# Editing a minibinder against a bacterial HAD hydrolase family protein

The starting design is an 85-residue minibinder that lays its first strand alongside the N-terminal segment of its target, a bacterial HAD hydrolase family protein.

Target sequence: MTEFSPLLERVRFAVFDFDGVFTDNRVWVNERGEESLAFSRSDGLGLRRLDEVGIRYLIVSLEKNPIVGARAKKLEVDCLQGVDDKLSVVRERARDLGVTLEDTAFVGNDINDAACLRAVGIPVVPADAWPEVRPLAQWVLSRPGGNGCVREFCDAVWEAQRA

Starting design: RRRPFILVRVSDDGSITIQVNVRVDGDVEQIQMEFAPRDDRSGSQTDDDGNRISYRYDDDGNITVTVRIPADGDAVYTEVFRRKR

Binder Val8 and Val10 form backbone hydrogen bonds with target Phe4 and Thr2, pairing the strands, while binder Arg9 makes a salt bridge with target Glu3. Binder Ile63 and Phe81 help cover target Phe4, and binder Phe5 rests against target Leu7, Leu8, Gln138 and Trp139. The binder's second and third strands meet another target patch, running from Arg134 to Val140.

All structures and binding effects described here are computational estimates, and only experiments could confirm them. Each candidate is made from the incumbent, the best design so far, and compared with it.

## Candidate 1: D27R

With D27R, the modelled interface deteriorates sharply. Asp27, on the binder's third strand, forms a salt bridge with target Arg134, whereas the arginine variant cannot be placed reliably on the target. Turning an attraction into a meeting of positive charges is the likely cause.

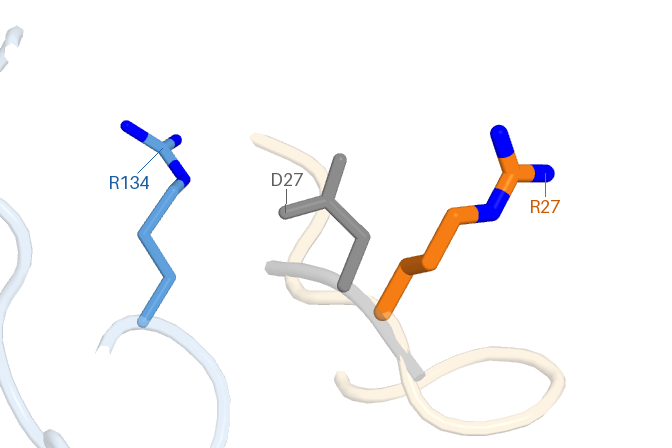
D27R beside target Arg134, with the old side chain in gray, the new one in orange and the target in blue. In every panel, a dashed line is a polar contact in that particular model; the description keeps to bonds found in a majority of the models.

## Candidate 2: D27K

D27K is expected to reduce affinity greatly. Lysine also puts a positive charge where aspartate pairs with target Arg134, and again no dependable binding mode emerges. That two differently shaped bases fare alike points to charge, and Asp27 stays.

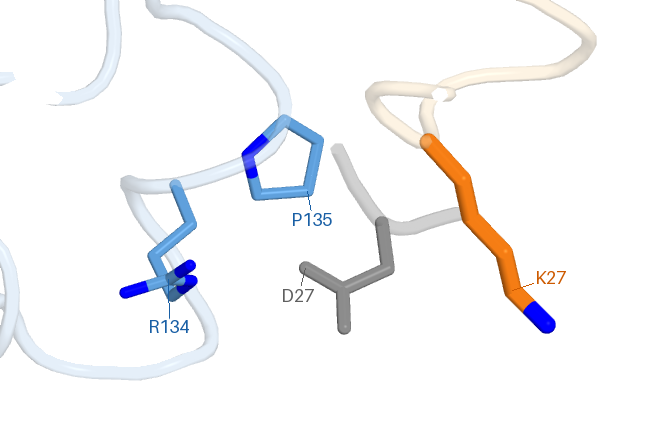
D27K with target Arg134 and Pro135.

## Candidate 3: R9V

R9V makes the modelled interface deteriorate severely. On the binder's first strand, Arg9 lies against target Met1 and Glu3 and pairs with the latter's charge. With valine, the binder's placement becomes uncertain. Valine generally suits strands, but it probably lacks the reach and charge needed here.

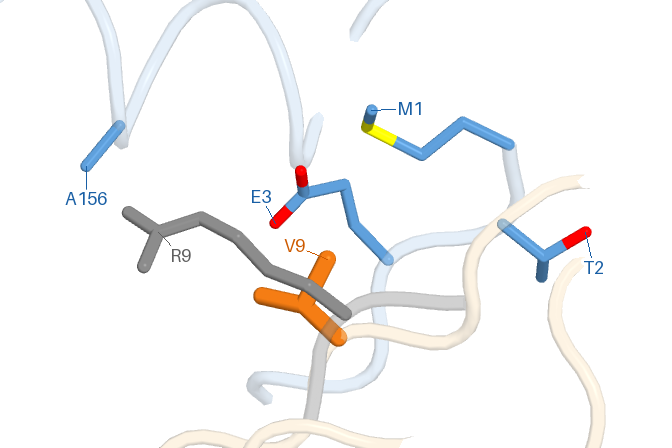
R9V with target Met1, Thr2, Glu3 and Ala156.

## Candidate 4: G26N

G26N is expected to enhance affinity. This binder loop position only grazes target Pro135, as glycine or as asparagine, and binder Arg23 loses its hydrogen bond to the backbone of target Ala137. The contacts do not explain the gain, though asparagine may make the loop less flexible. G26N is carried forward.

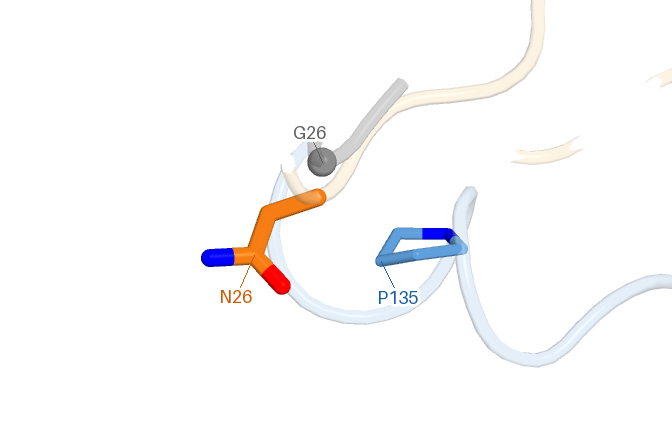
G26N near target Pro135.

## Candidate 5: R2V, F5H and K84Y

Together, R2V, F5H and K84Y are expected to reduce affinity substantially. In the incumbent, the binder's loop residue Arg2 hydrogen-bonds to the backbone of target Leu136 and touches Gln138. Binder Phe5 occupies the largely nonpolar patch around target Leu7, Leu8 and Trp139. In the binder's tail, Lys84 forms a salt bridge with target Glu9 and bonds to the backbone of Ala160.

The variant has no trustworthy bound arrangement. Lost positive charges or a more polar ring at position 5 could be responsible, but the edits cannot be separated, and none is kept.

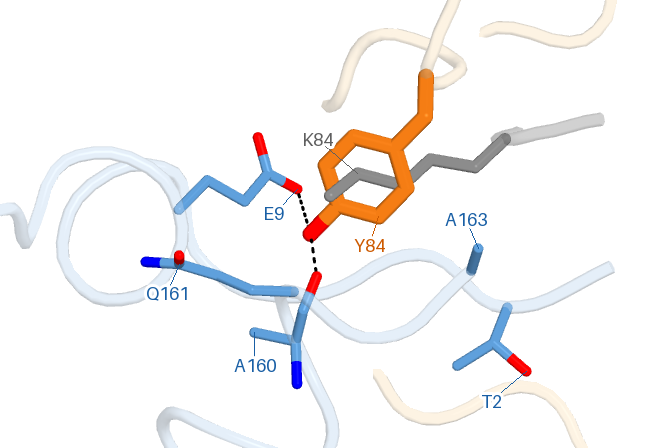
K84Y with target Thr2, Glu9, Ala160, Gln161 and Ala163.

## Candidate 6: L7Y, V10L and D40Q

The modelled interface deteriorates markedly under L7Y, V10L and D40Q. On the binder's first strand, Leu7 leans on target Glu3, while Val10 pairs with target Thr2 and touches Phe4. Binder Asp40, in a loop, has no lasting contact. The variant's position is too uncertain to assign new contacts. Larger side chains may disturb the strand pairing, although no single edit can be blamed.

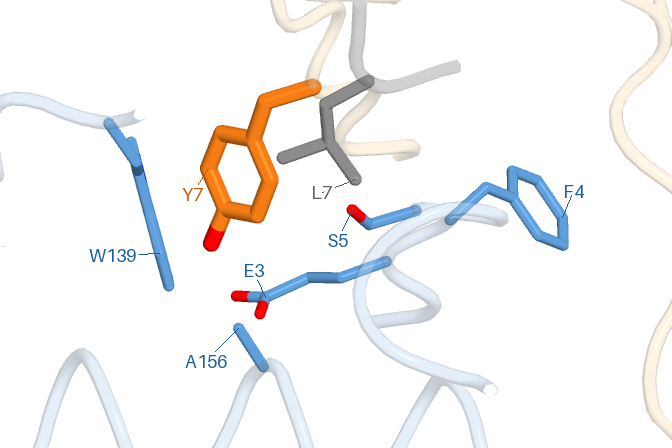
L7Y with target Glu3, Phe4, Ser5, Trp139 and Ala156.

## Candidate 7: G73N

G73N leaves the modelled interface essentially unchanged. Neither glycine nor asparagine in this binder loop engages the target consistently, which fits the neutral result. The incumbent keeps Gly73.

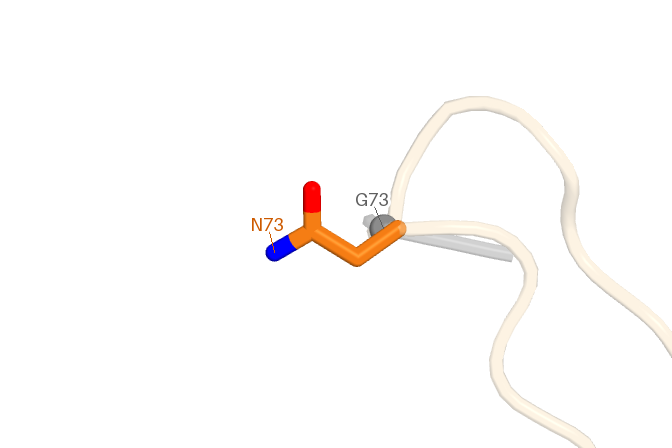
G73N, with no target residue near enough to show.

## Candidate 8: D27G

D27G is expected to reduce affinity by a wide margin. Glycine removes the binder side chain that pairs with target Arg134, and the complex is no longer predicted with confidence. Since glycine adds no positive charge, repulsion alone cannot account for the results at this position. Loss of the aspartate is their common feature.

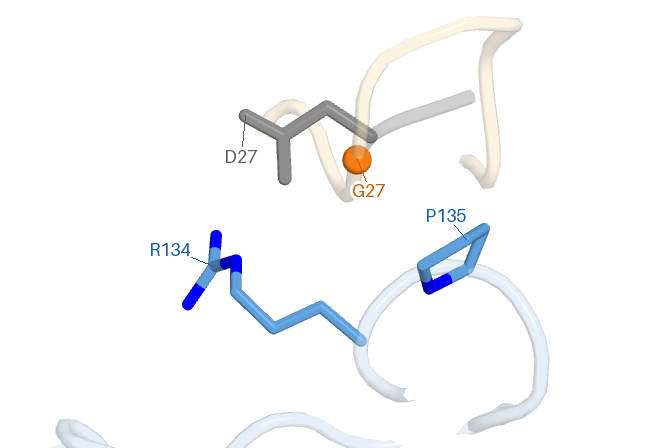
D27G laid onto the earlier design's pose, with target Arg134 and Pro135.

## Candidate 9: E29L

With E29L, the modelled interface improves. Position 29 lies on the binder's third strand and holds no persistent target contact before or after, so the contacts offer no explanation. Leucine might steady the strand that presents binder Asp27, Val28 and Gln30 to the target. The incumbent now carries G26N and E29L.

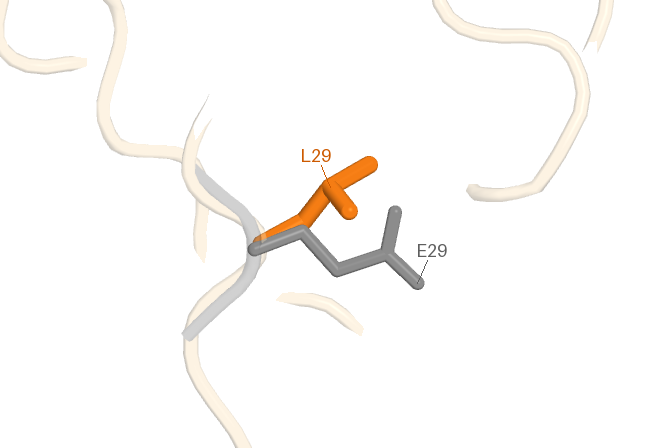
E29L, with no target residue close enough to draw.

## Candidate 10: E34D

Predicted affinity stays about level with E34D. The edit shortens an acidic side chain farther along the binder's third strand, where neither version makes regular contact with the target. It is not adopted.

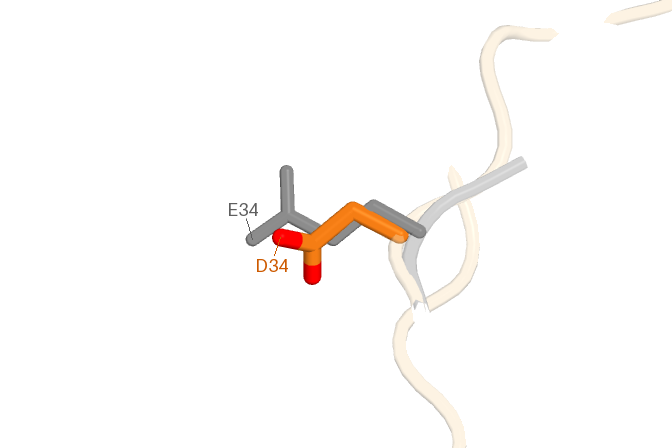
E34D, with no target residue within drawing range.

## Candidate 11: V10L, Y55F and A71N

When V10L, Y55F and A71N are combined, the modelled interface deteriorates. Binder Leu10 keeps the backbone bond to target Thr2 but loses valine's packing against Phe4. Binder positions 55, on the fifth strand, and 71, in a loop, have no stable target contact in either form.

Elsewhere, binder Arg2 gains contact with target Pro123 and binder Gln30 bonds to target Arg134, while binder Arg23 stops resting on target Pro135. Leucine may fit poorly beside target Phe4, but its effect is not isolated. The incumbent stands.

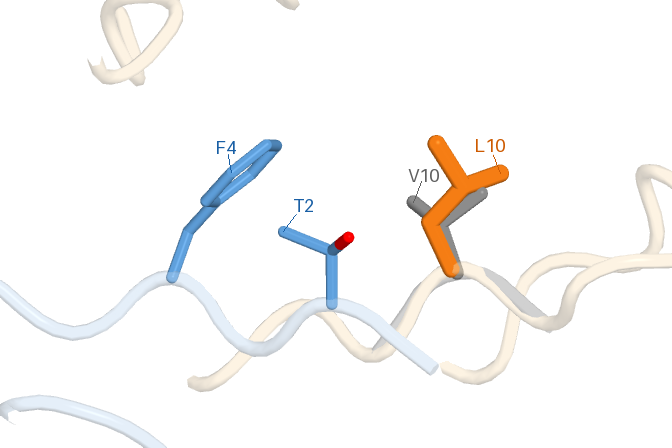
V10L with target Thr2 and Phe4.

## Candidate 12: R23S

R23S is expected to reduce affinity. From the binder's second strand, Arg23 lies against target Pro135, which serine only brushes. The short side chain probably cannot span the gap to this part of the target, and arginine is retained.

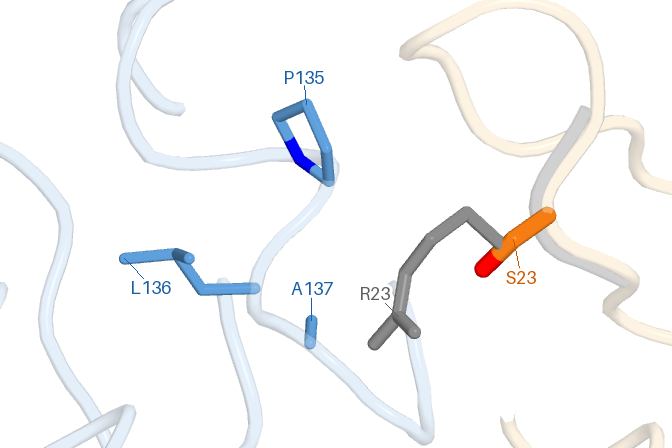
R23S with target Pro135, Leu136 and Ala137.

## Candidate 13: D25S

The modelled interface deteriorates after D25S. Neither residue at this binder loop position has a sustained target contact, leaving the loss unexplained. Aspartate may help shape the turn between the second and third strands, and it remains in place.

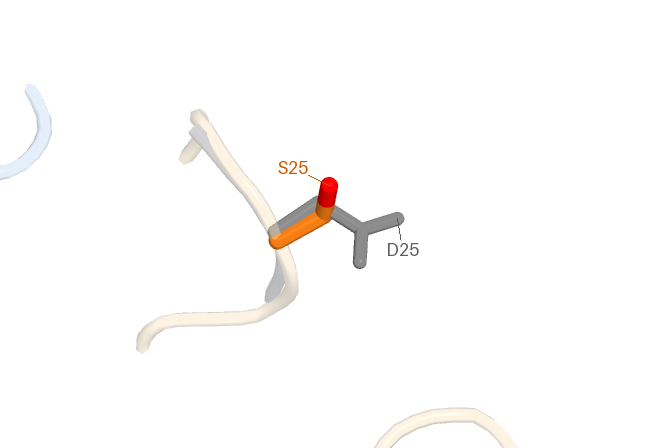
D25S, with no target residue near enough to appear.

## Candidate 14: V10I, D25S and S54T

As a set, V10I, D25S and S54T are expected to reduce affinity. Binder Ile10 preserves valine's backbone bond to target Thr2 and its packing against Phe4. Binder positions 25 and 54, the latter on the fifth strand, still lack steady contacts.

Binder Arg23 trades packing against target Pro135 for hydrogen bonds to the backbones of Leu136 and Ala137, and binder Lys84 loses its bond to the backbone of target Glu3. D25S is unfavorable alone and could account for the decline. The set is dropped.

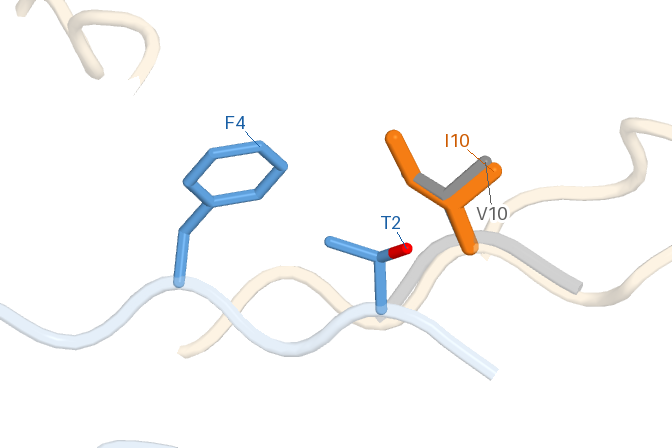
V10I with target Thr2 and Phe4.

## Candidate 15: R52E

R52E makes no appreciable difference to the modelled interface. The charge reversal falls on the binder's fifth strand, where neither side chain has a consistent target partner, which probably explains the tolerance. The incumbent keeps Arg52.

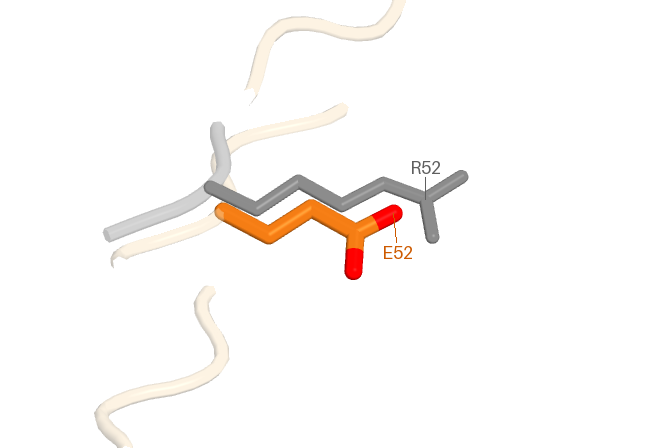
R52E, with no target residue close enough to include.

## Candidate 16: V10I, S15G and E79F

With V10I, S15G and E79F, the modelled interface improves. Binder Ile10 maintains the backbone bond to target Thr2 and the contact with Phe4. Position 15, on the binder's second strand, has no lasting contact either way. On its seventh strand, Glu79 skims target Pro6, while Phe79 finds no regular partner.

The new contacts arise elsewhere. Binder Ile6 hydrogen-bonds through its backbone to target Ser5 and settles against Pro6, and binder Arg23 exchanges packing against target Pro135 for a bond to the backbone of Leu136. Binder Val8 and Ile63 lose their packing against target Phe4. This suggests a shift in how the binder sits, which cannot be credited to any one edit. All three are carried forward.

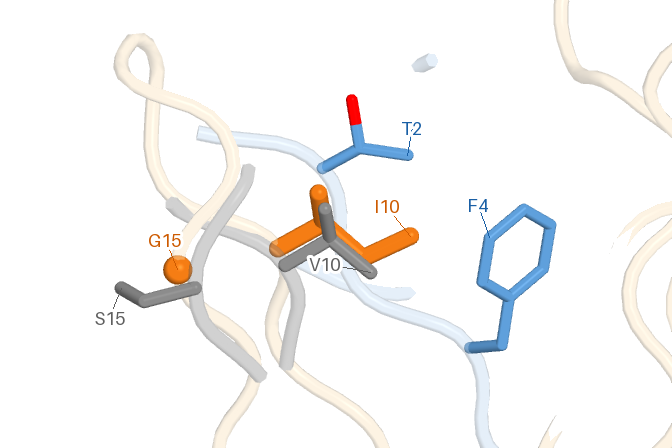
V10I and S15G with target Thr2 and Phe4.

## The design with V10I, S15G, G26N, E29L and E79F

Candidate 16 is the best design overall. Its interface is predicted with confidence, and its accumulated edits are expected to enhance affinity greatly over the start.

Final design: RRRPFILVRISDDGGITIQVNVRVDNDVLQIQMEFAPRDDRSGSQTDDDGNRISYRYDDDGNITVTVRIPADGDAVYTFVFRRKR

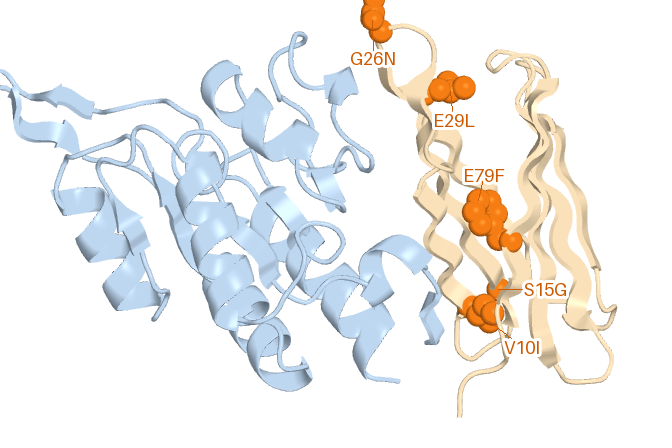
The whole final complex, with the target in pale blue, the binder in pale orange and side chains that differ from the start as orange spheres.

## What this target wants from a binder

The predictions favor a strand that pairs with target Thr2 and Phe4 through the backbones of binder positions 10 and 8. Along it, they favor a long, positive side chain at position 9 for target Glu3. At position 10, the β-branched valine and isoleucine keep contact with target Phe4 where leucine does not, although this evidence comes from combined edits. The best model also retains aromatic packing, with binder Phe5 against target Leu7, Leu8 and Trp139, and binder Phe81 against target Phe4 and Pro6. Binder Lys84 adds hydrogen bonds to the target backbone.

At the other patch, the predictions favor binder Asp27 opposite target Arg134, and the long reach of binder Arg23 toward target Pro135 through Ala137. Nearby, they prefer binder Asp25, Asn26 and Leu29, which have little or no target contact and may support the local fold. They weigh most clearly against making position 27 basic or removing its side chain, and against replacing Arg9 with a short, uncharged residue. Serine at binder position 23 or 25 carries a smaller predicted cost and is also best avoided.